# Redesigning a minibinder for holo-[acyl-carrier-protein] synthase

The target is holo-[acyl-carrier-protein] synthase from Bacillota: MRIACGADIVENKRISDAVSRSDRFLEKNFTPGEIKYCRSKKTLMNQSLAARFAAKEAVSKALGTGFCATVQPIHIEVINDEKGKPHILLNEQLKARFPDIMDISVSLSHCKEYSVAYAVITFKEEQDGSHILSYG

The starting binder is: VPEEFDFAGASDLDLILLIDAFDSPDEAAAFFARHQGPEDFGYDPERIKAMSDGELFDALRDIRRAAQ

Here is the predicted structure of the unmutated complex.
């Protein structure tokens, strides 16, 4: 079993400014389900989006790729269970690229100005361990 | 689209926001022509115009890596 982690911090204002300037930012980086969920938070929408963006980046670092052509925020979905706990869903292409993932765990936190995310990924034994991508 | 961009200090969010700021493929190509630098990236204007957002991200990441 192999463990990798990633962390990220995002200034909430950066996300709120981006959303206010263009619907393109929102739609390019968040799934419809994420947008619907975050809109349900009303005045806390932008804070919820910032926490999700931090989570997506933390996961990309834990995967060892960081963001790249095939690993973008839209490809890493944050979903919440009935108790509000966040979970990660990778798109089909990423799941196929990383078939040895056993589990992905995330924790999100925020204050007025910042959102932070921490991601831990457990992998089955790596047969090709000659290279580990590092973005965090 | 900003006239100047600090690649050495740019976060991934900065790159995503830069890509969102391109209004057309021509604007992206013009930006790369100004900021690619002299080295071996091979991002000619027609190639840039044909790139998806993900490919543009990789190209900007290459430039950032070179600036760091």
């Amino acid at each position: 079993m192999r463990i990798a982690c990633g962390a990220d911090i995002v200034e909430n204002k950066r996300i709120s400014d981006a959303v206010s300037r263009s619907d393109r930012f929102l739609e390019k980086n968040f799934t419809p389900g994420e947008i619907k969920y975050c809109r349900s938070k009303k005045t806390l929408m932008n804070q919820s989006l910032a926490a999700r963006f931090a989570a997506k980046e933390a996961v990309s670092k834990a995967l060892g790729t960081g963001f790249c052509a095939t690993v973008q925020p839209i490809h890493i979905e944050v979903i919440n269970d009935e108790k509000g706990k966040p979970h990660i869903l990778l798109n089909e292409q990423l799941k196929a690229r990383f078939p040895d993932i056993m589990d992905i765990s995330v924790s999100l936190s925020h204050c007025k100005e910042y959102s932070v995310a921490y991601a831990v990924i457990t992998f089955k034994e790596e047969q090709d361990g000659s290279h580990i991508l590092s973005y965090g | 689209v900003p006239e100047e961009f600090d690649f050495a200090g740019a976060s991934d969010l900065d790159l995503i926001l830069l890509i969102d700021a391109f209004d057309s493929p021509d604007e992206a190509a013009a930006f790369f022509a100004r900021h690619q630098g002299p080295e071996d990236f091979g991002y000619d204007p027609e190639r840039i115009k044909a790139m998806s957002d993900g490919e543009l991200f990789d190209a900007l990441r290459d430039i950032r890596r070179a600036a760091q």

All structures here are computed, and every effect on binding is a prediction drawn from them rather than a measurement.

Round 1. Relative to the starting design, Asp12Phe + Ile16Leu + Asp20Ser + Gly54Phe is predicted to bind worse. In the binder's first helix, Phe12 removes a negative charge near target Glu57, while in the fourth, Phe54 packs against target Ala69, Gln72 and Pro73. However, Leu16 keeps only target Phe53 and Phe67, losing Phe25 and Pro73, and Ser20 gives up the bonds to target Arg24. No single swap can be blamed, and the start remains the working design.

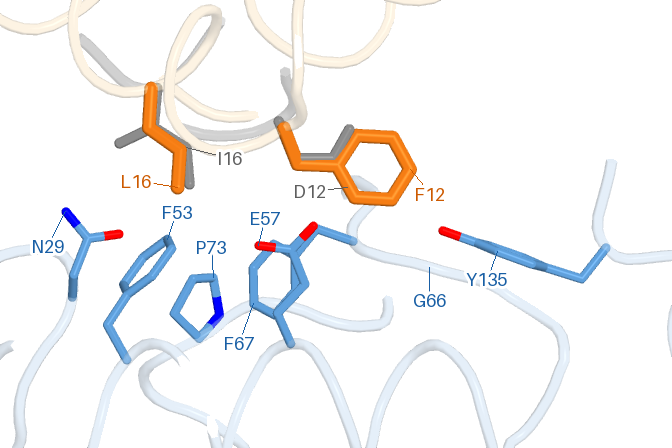
Ile16Leu and Asp12Phe near target Phe53, Glu57 and Phe67, with old side chains gray, new ones orange and target residues blue. Dashes in these pictures mark polar contacts in a single prediction; only those that persist from model to model count as bonds in the text.

Round 2. The verdict on Leu17Lys + Gly54Phe + Glu55Thr + Arg61Met is sharply reduced predicted binding, and the set is dropped. Previously, Leu17 rested on target Phe25, Arg61 hydrogen-bonded to the target, and Gly54 and Glu55 only grazed target Ala69. The variant cannot be placed reliably on the target, so there are no new contacts to explain the loss.

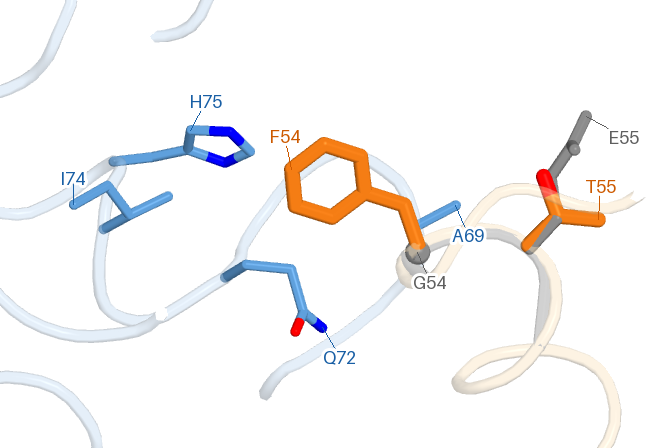
Gly54Phe and Glu55Thr, overlaid on the earlier pose, near target Ala69 and Gln72.

Round 3. With Arg61Met in place, the binder appears to match the working design in predicted binding. This fourth-helix position trades hydrogen bonds to target Tyr135 and the Phe67 backbone for packing on Cys68. Those bonds seem replaceable, and this swap alone does not reproduce round 2's loss. Arg61 stays.

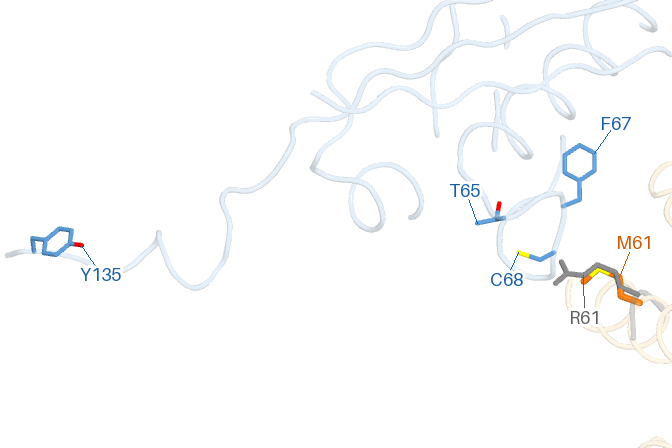
Arg61Met beside target Phe67, Cys68 and Tyr135.

Round 4. With Asp53Ser, the binder is expected to bind the target much as before. Also in the fourth helix, Asp53 forms a salt bridge with target Lys28, which the shorter, neutral serine hardly reaches. The bridge seems to add little, as is common when water competes for the charges. The swap is not kept.

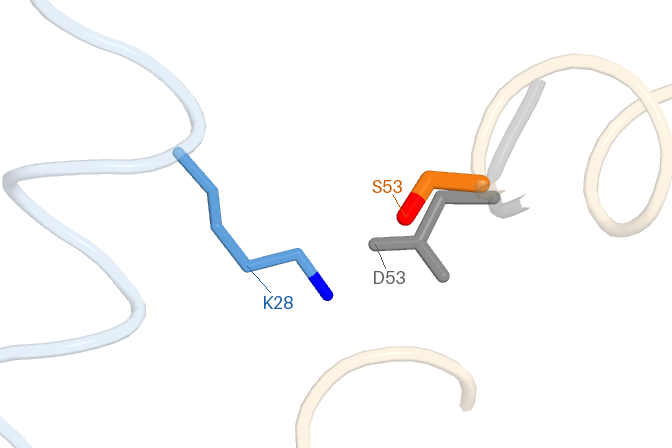
Asp53Ser facing target Lys28.

Round 5. Relative to the working design, Arg65Met is predicted to bind about the same. Neither side chain makes a lasting target contact from this spot late in the fourth helix, which likely explains the indifference. Arg65 remains.

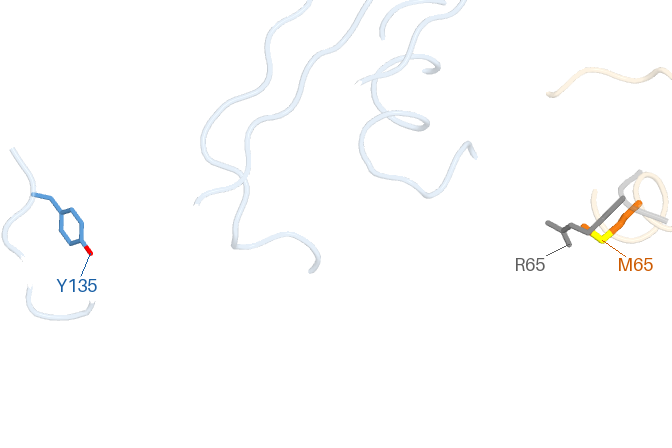
Arg65Met with target Tyr135.

Round 6. The verdict on Leu13Phe is essentially unchanged predicted binding. In the first helix, Leu13 packs on target Arg14, Ile15 and Phe53. The larger ring adds target Phe25, but binder Ile16 loses that same partner, so the packing may simply be redistributed. Leucine is retained.

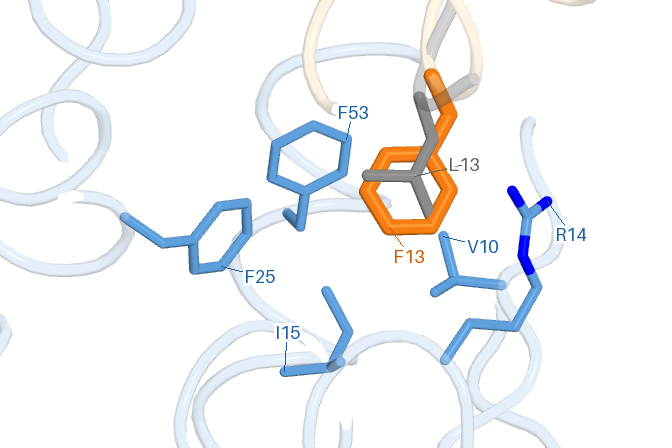
Leu13Phe among target Arg14, Ile15, Phe25 and Phe53.

Round 7. With Ile16Phe in place, the binder is predicted to underperform the working design. The ring keeps target Phe53, Phe67 and Pro73 but exchanges Phe25 for Gln72, while binder Phe57 loses its own contact with Gln72. This hydrophobic site may suit a compact, branched side chain better than a ring that encroaches on its neighbor. Ile16 stays.

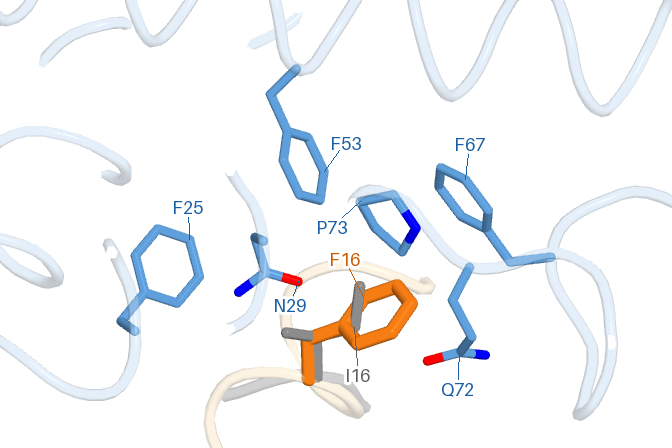
Ile16Phe among target Phe25, Phe53, Phe67, Gln72 and Pro73.

Round 8. With Asp20Asn, the binder is expected to bind the target more avidly. This first-helix residue loses its salt bridge to target Arg24 but keeps the backbone hydrogen bond, and now packs on target Lys28 and hydrogen-bonds to Asn29. A neutral amide can both donate and accept hydrogen bonds and is cheaper to strip of water, which may outweigh the lost charge pair. This becomes the working design.

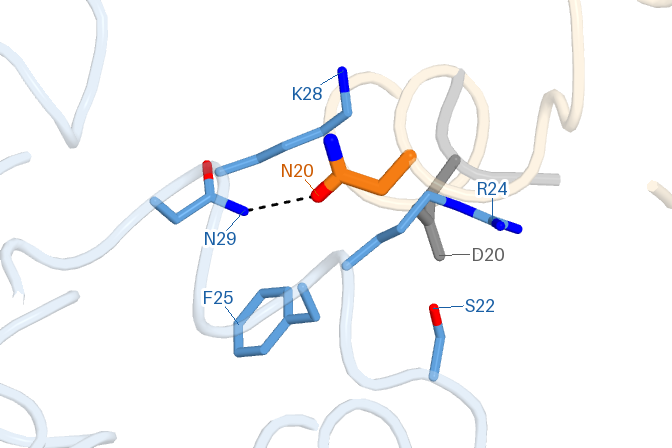
Asp20Asn near target Arg24, Lys28 and Asn29.

Round 9. Relative to the working design, Gly9Asn + Asn20Ser + Ala21Leu + Asp23Gly is predicted to bind better. Ser20 leaves target Lys28 and Asn29 to hydrogen-bond with Ser22 and pack on Phe25, keeping its backbone bond to Arg24. Where Ala21 only brushed the target, Leu21 packs on target Arg21 and Ser22 and makes a backbone hydrogen bond to Arg24. In the binder's loops, Gly23 gives up a salt bridge to target Arg24, and Asn9 makes no steady contact. A closer fit at the end of the first helix plausibly explains the gain, though no swap is isolated. All four carry forward.

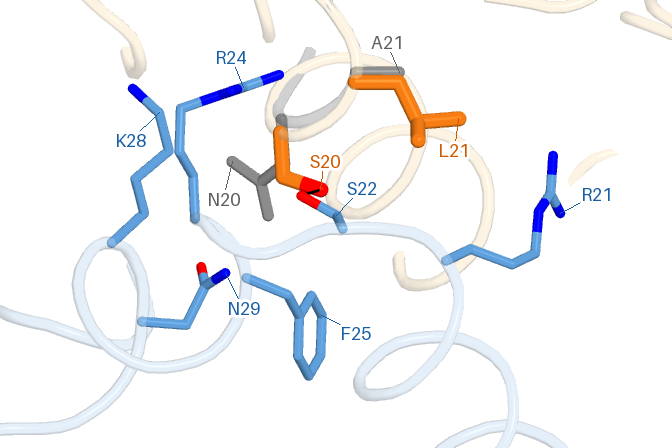
Asn20Ser and Ala21Leu beside target Arg21, Ser22, Arg24 and Phe25.

Round 10. The verdict on Asp12Ser + Ser20Asp + Leu21Ala + Ser24Thr is greatly reduced predicted binding. Ser12 hydrogen-bonds to target Glu57, and Thr24 remains out of contact. Asp20 gains a salt bridge to target Lys28, but positions 20 and 21 lose their hold on target Arg21, Ser22 and Arg24. Undoing that fit is a likely cause, and the set is discarded.

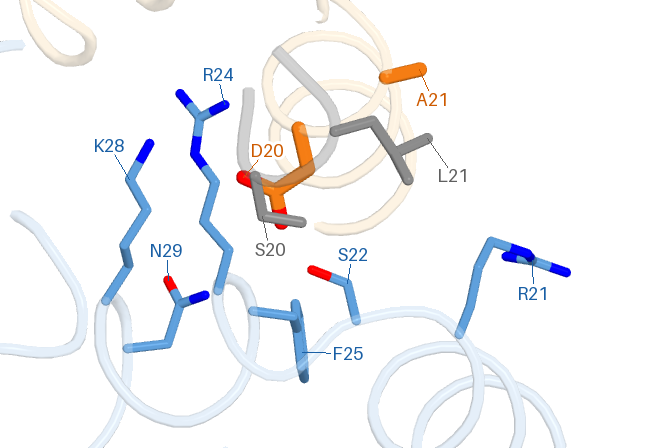
Ser20Asp and Leu21Ala near target Arg21, Ser22, Arg24 and Lys28.

Round 11. With Ser11Asp + Leu17Lys + Leu21Pro + Arg61Gln in place, the binder appears to fall far short of the working design in predicted binding. Asp11 turns a hydrogen bond to target Arg14 into a salt bridge, but Lys17 puts a positive charge near target Arg14 and Arg21. Pro21 no longer packs on target Arg21, binder Ser20 loses its bonds to target Ser22 and Arg24, and Gln61 lets go of the target's Phe67 backbone. Repulsion and a distorted helix end could both contribute. Nothing is kept.

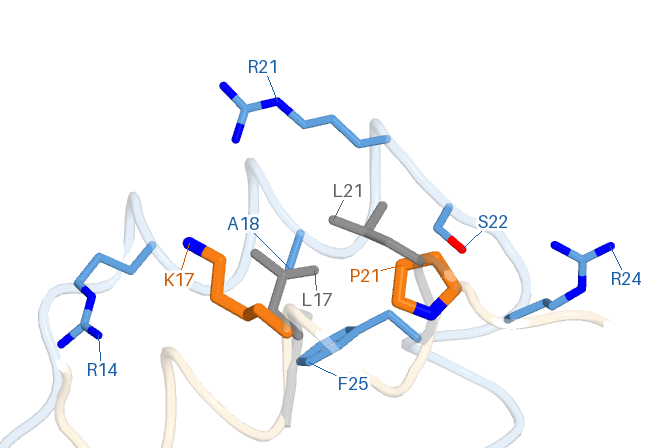
Leu17Lys and Leu21Pro near target Arg14, Ala18, Arg21 and Ser22.

Round 12. With Leu17Tyr + Phe22Ala + Phe57Glu + Arg61Lys, the binder is expected to bind the target far less avidly. No dependable binding arrangement emerges, so only the old contacts offer clues. Leu17 touched target Ala18, while Phe22 and Arg61 made hydrogen bonds involving backbone atoms. Phe57 covered target Phe67, Cys68 and Gln72, a largely nonpolar surface where glutamate seems ill suited, although its share of the loss is unknown. The working design stands.

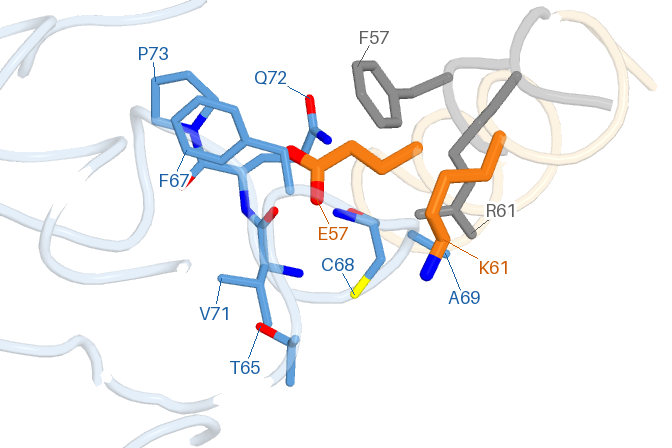
Phe57Glu and Arg61Lys, overlaid on the earlier pose, near target Phe67, Cys68 and Gln72.

Round 13. Relative to the working design, Leu13Trp + Asp14Glu + Gly23Ser + Asp58Trp is predicted to bind much worse and is set aside. Again the modelled placement is too uncertain to give new contacts. Tryptophan may overfill Leu13's site, or disrupt Asp58's packing on target Cys68 and hydrogen bond to the Ala69 backbone. The milder swaps, including the lengthening of the acid paired with target Arg14, cannot be judged separately.

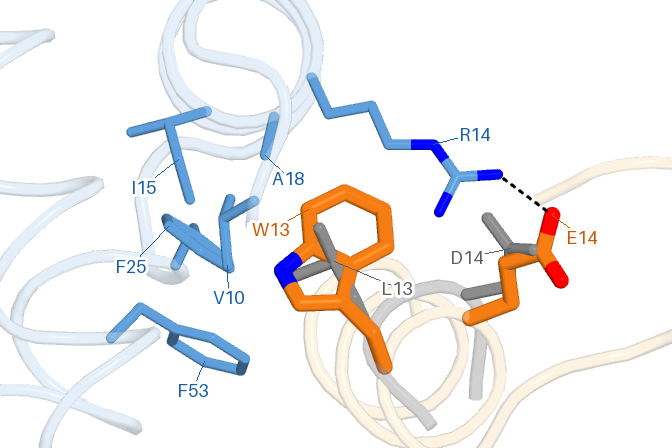
Leu13Trp and Asp14Glu near target Arg14, Ile15, Phe25 and Phe53.

Round 14. The verdict on Ile16Met + Ser20Asp + Leu21Gln + Gly54Asn is a steep drop in predicted binding. Met16 keeps isoleucine's partners, Asn54 hydrogen-bonds to the target's Ala69 backbone, and Asp20 forms salt bridges with target Arg24 and Lys28. Yet Gln21 makes no steady contact, and the hold on target Arg21 and Ser22 disappears. As in round 10, new charge pairs do not seem to make up for losing Ser20 and Leu21. The set is dropped.

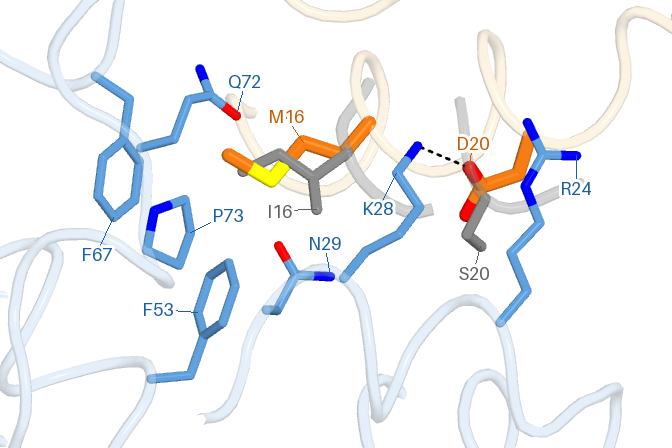
Ile16Met and Ser20Asp near target Arg24, Lys28, Phe53 and Phe67.

Round 15. With Ser11Asp + Asp12Ser + Phe41Leu + Pro45Arg in place, the binder is predicted to outbind the working design. Asp11, in the loop before the first helix, forms a salt bridge with target Arg14, while Ser12 removes the like charge near target Glu57. Leu41 and Arg45 make no steady target contact. Better charge matching is a reasonable inference, though no swap is isolated. Asp11 and Ser12 each appeared earlier in a losing set, showing how a group can obscure its members' effects. All four carry forward.

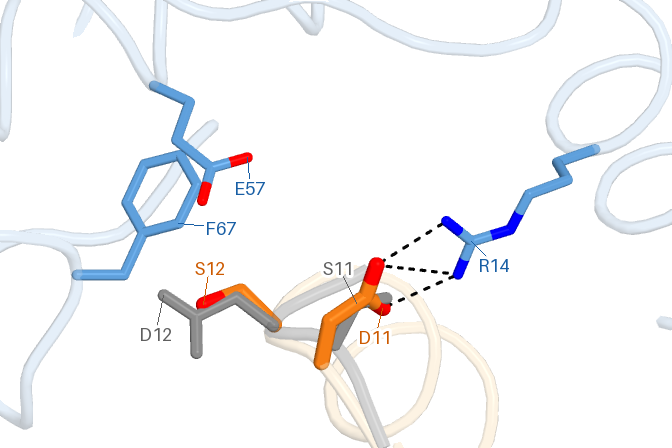
Asp12Ser and Ser11Asp near target Arg14, Glu57 and Phe67.

Round 16. With Glu55Lys, the binder is expected to bind the target much as before. Either side chain merely skims target Ala69 from the fourth helix, so the charge reversal seems to have little to act on. Glu55 stays.

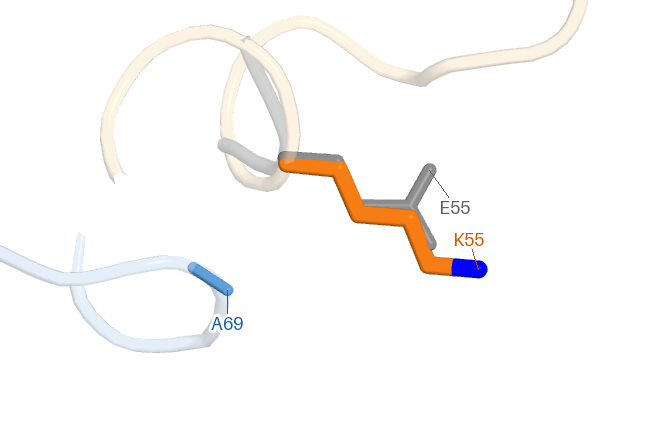
Glu55Lys beside target Ala69.

The best design overall comes from round 15 and is predicted to bind far better than the start. It carries Gly9Asn + Ser11Asp + Asp12Ser + Asp20Ser + Ala21Leu + Asp23Gly + Phe41Leu + Pro45Arg.

Its sequence is: VPEEFDFANADSLDLILLISLFGSPDEAAAFFARHQGPEDLGYDRERIKAMSDGELFDALRDIRRAAQ

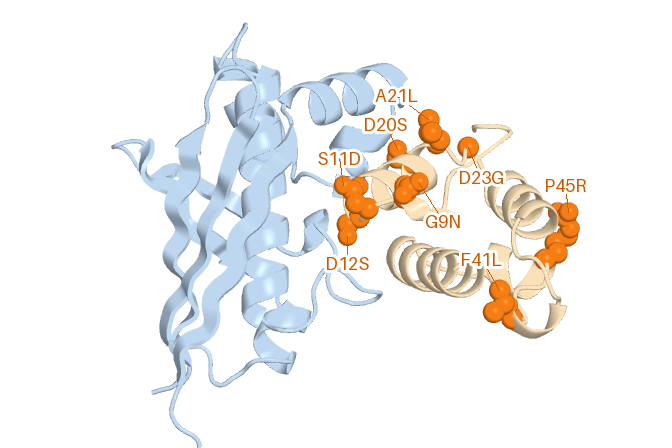
The whole final complex, with the target pale blue, the binder pale orange and side chains that differ from the start as orange spheres.

For this target, the predictions favor a hydrophobic center: leucine or phenylalanine at binder position 13 and isoleucine at 16 against target Phe53 and its neighbors, with Phe57 retained over target Phe67 and Cys68. Around it, the best design places Asp11 and Asp14 at target Arg14, neutral Ser12 near target Glu57, Leu17 on target Ala18 and Arg21, and Asp58 at the target's Ala69 backbone. The predictions also favor a small, neutral polar residue at 20, with Ser20 and Leu21 together fitting the target's stretch from Arg21 to Phe25. Positions 53, 55, 61 and 65 each tolerate the one swap tried alone.

The clearest things to avoid are phenylalanine at 16 and aspartate at 20. Lysine at 17, replacements for Leu21, glutamate at 57 and tryptophan at 13 or 58 are also suspect, though they appear only in combined swaps.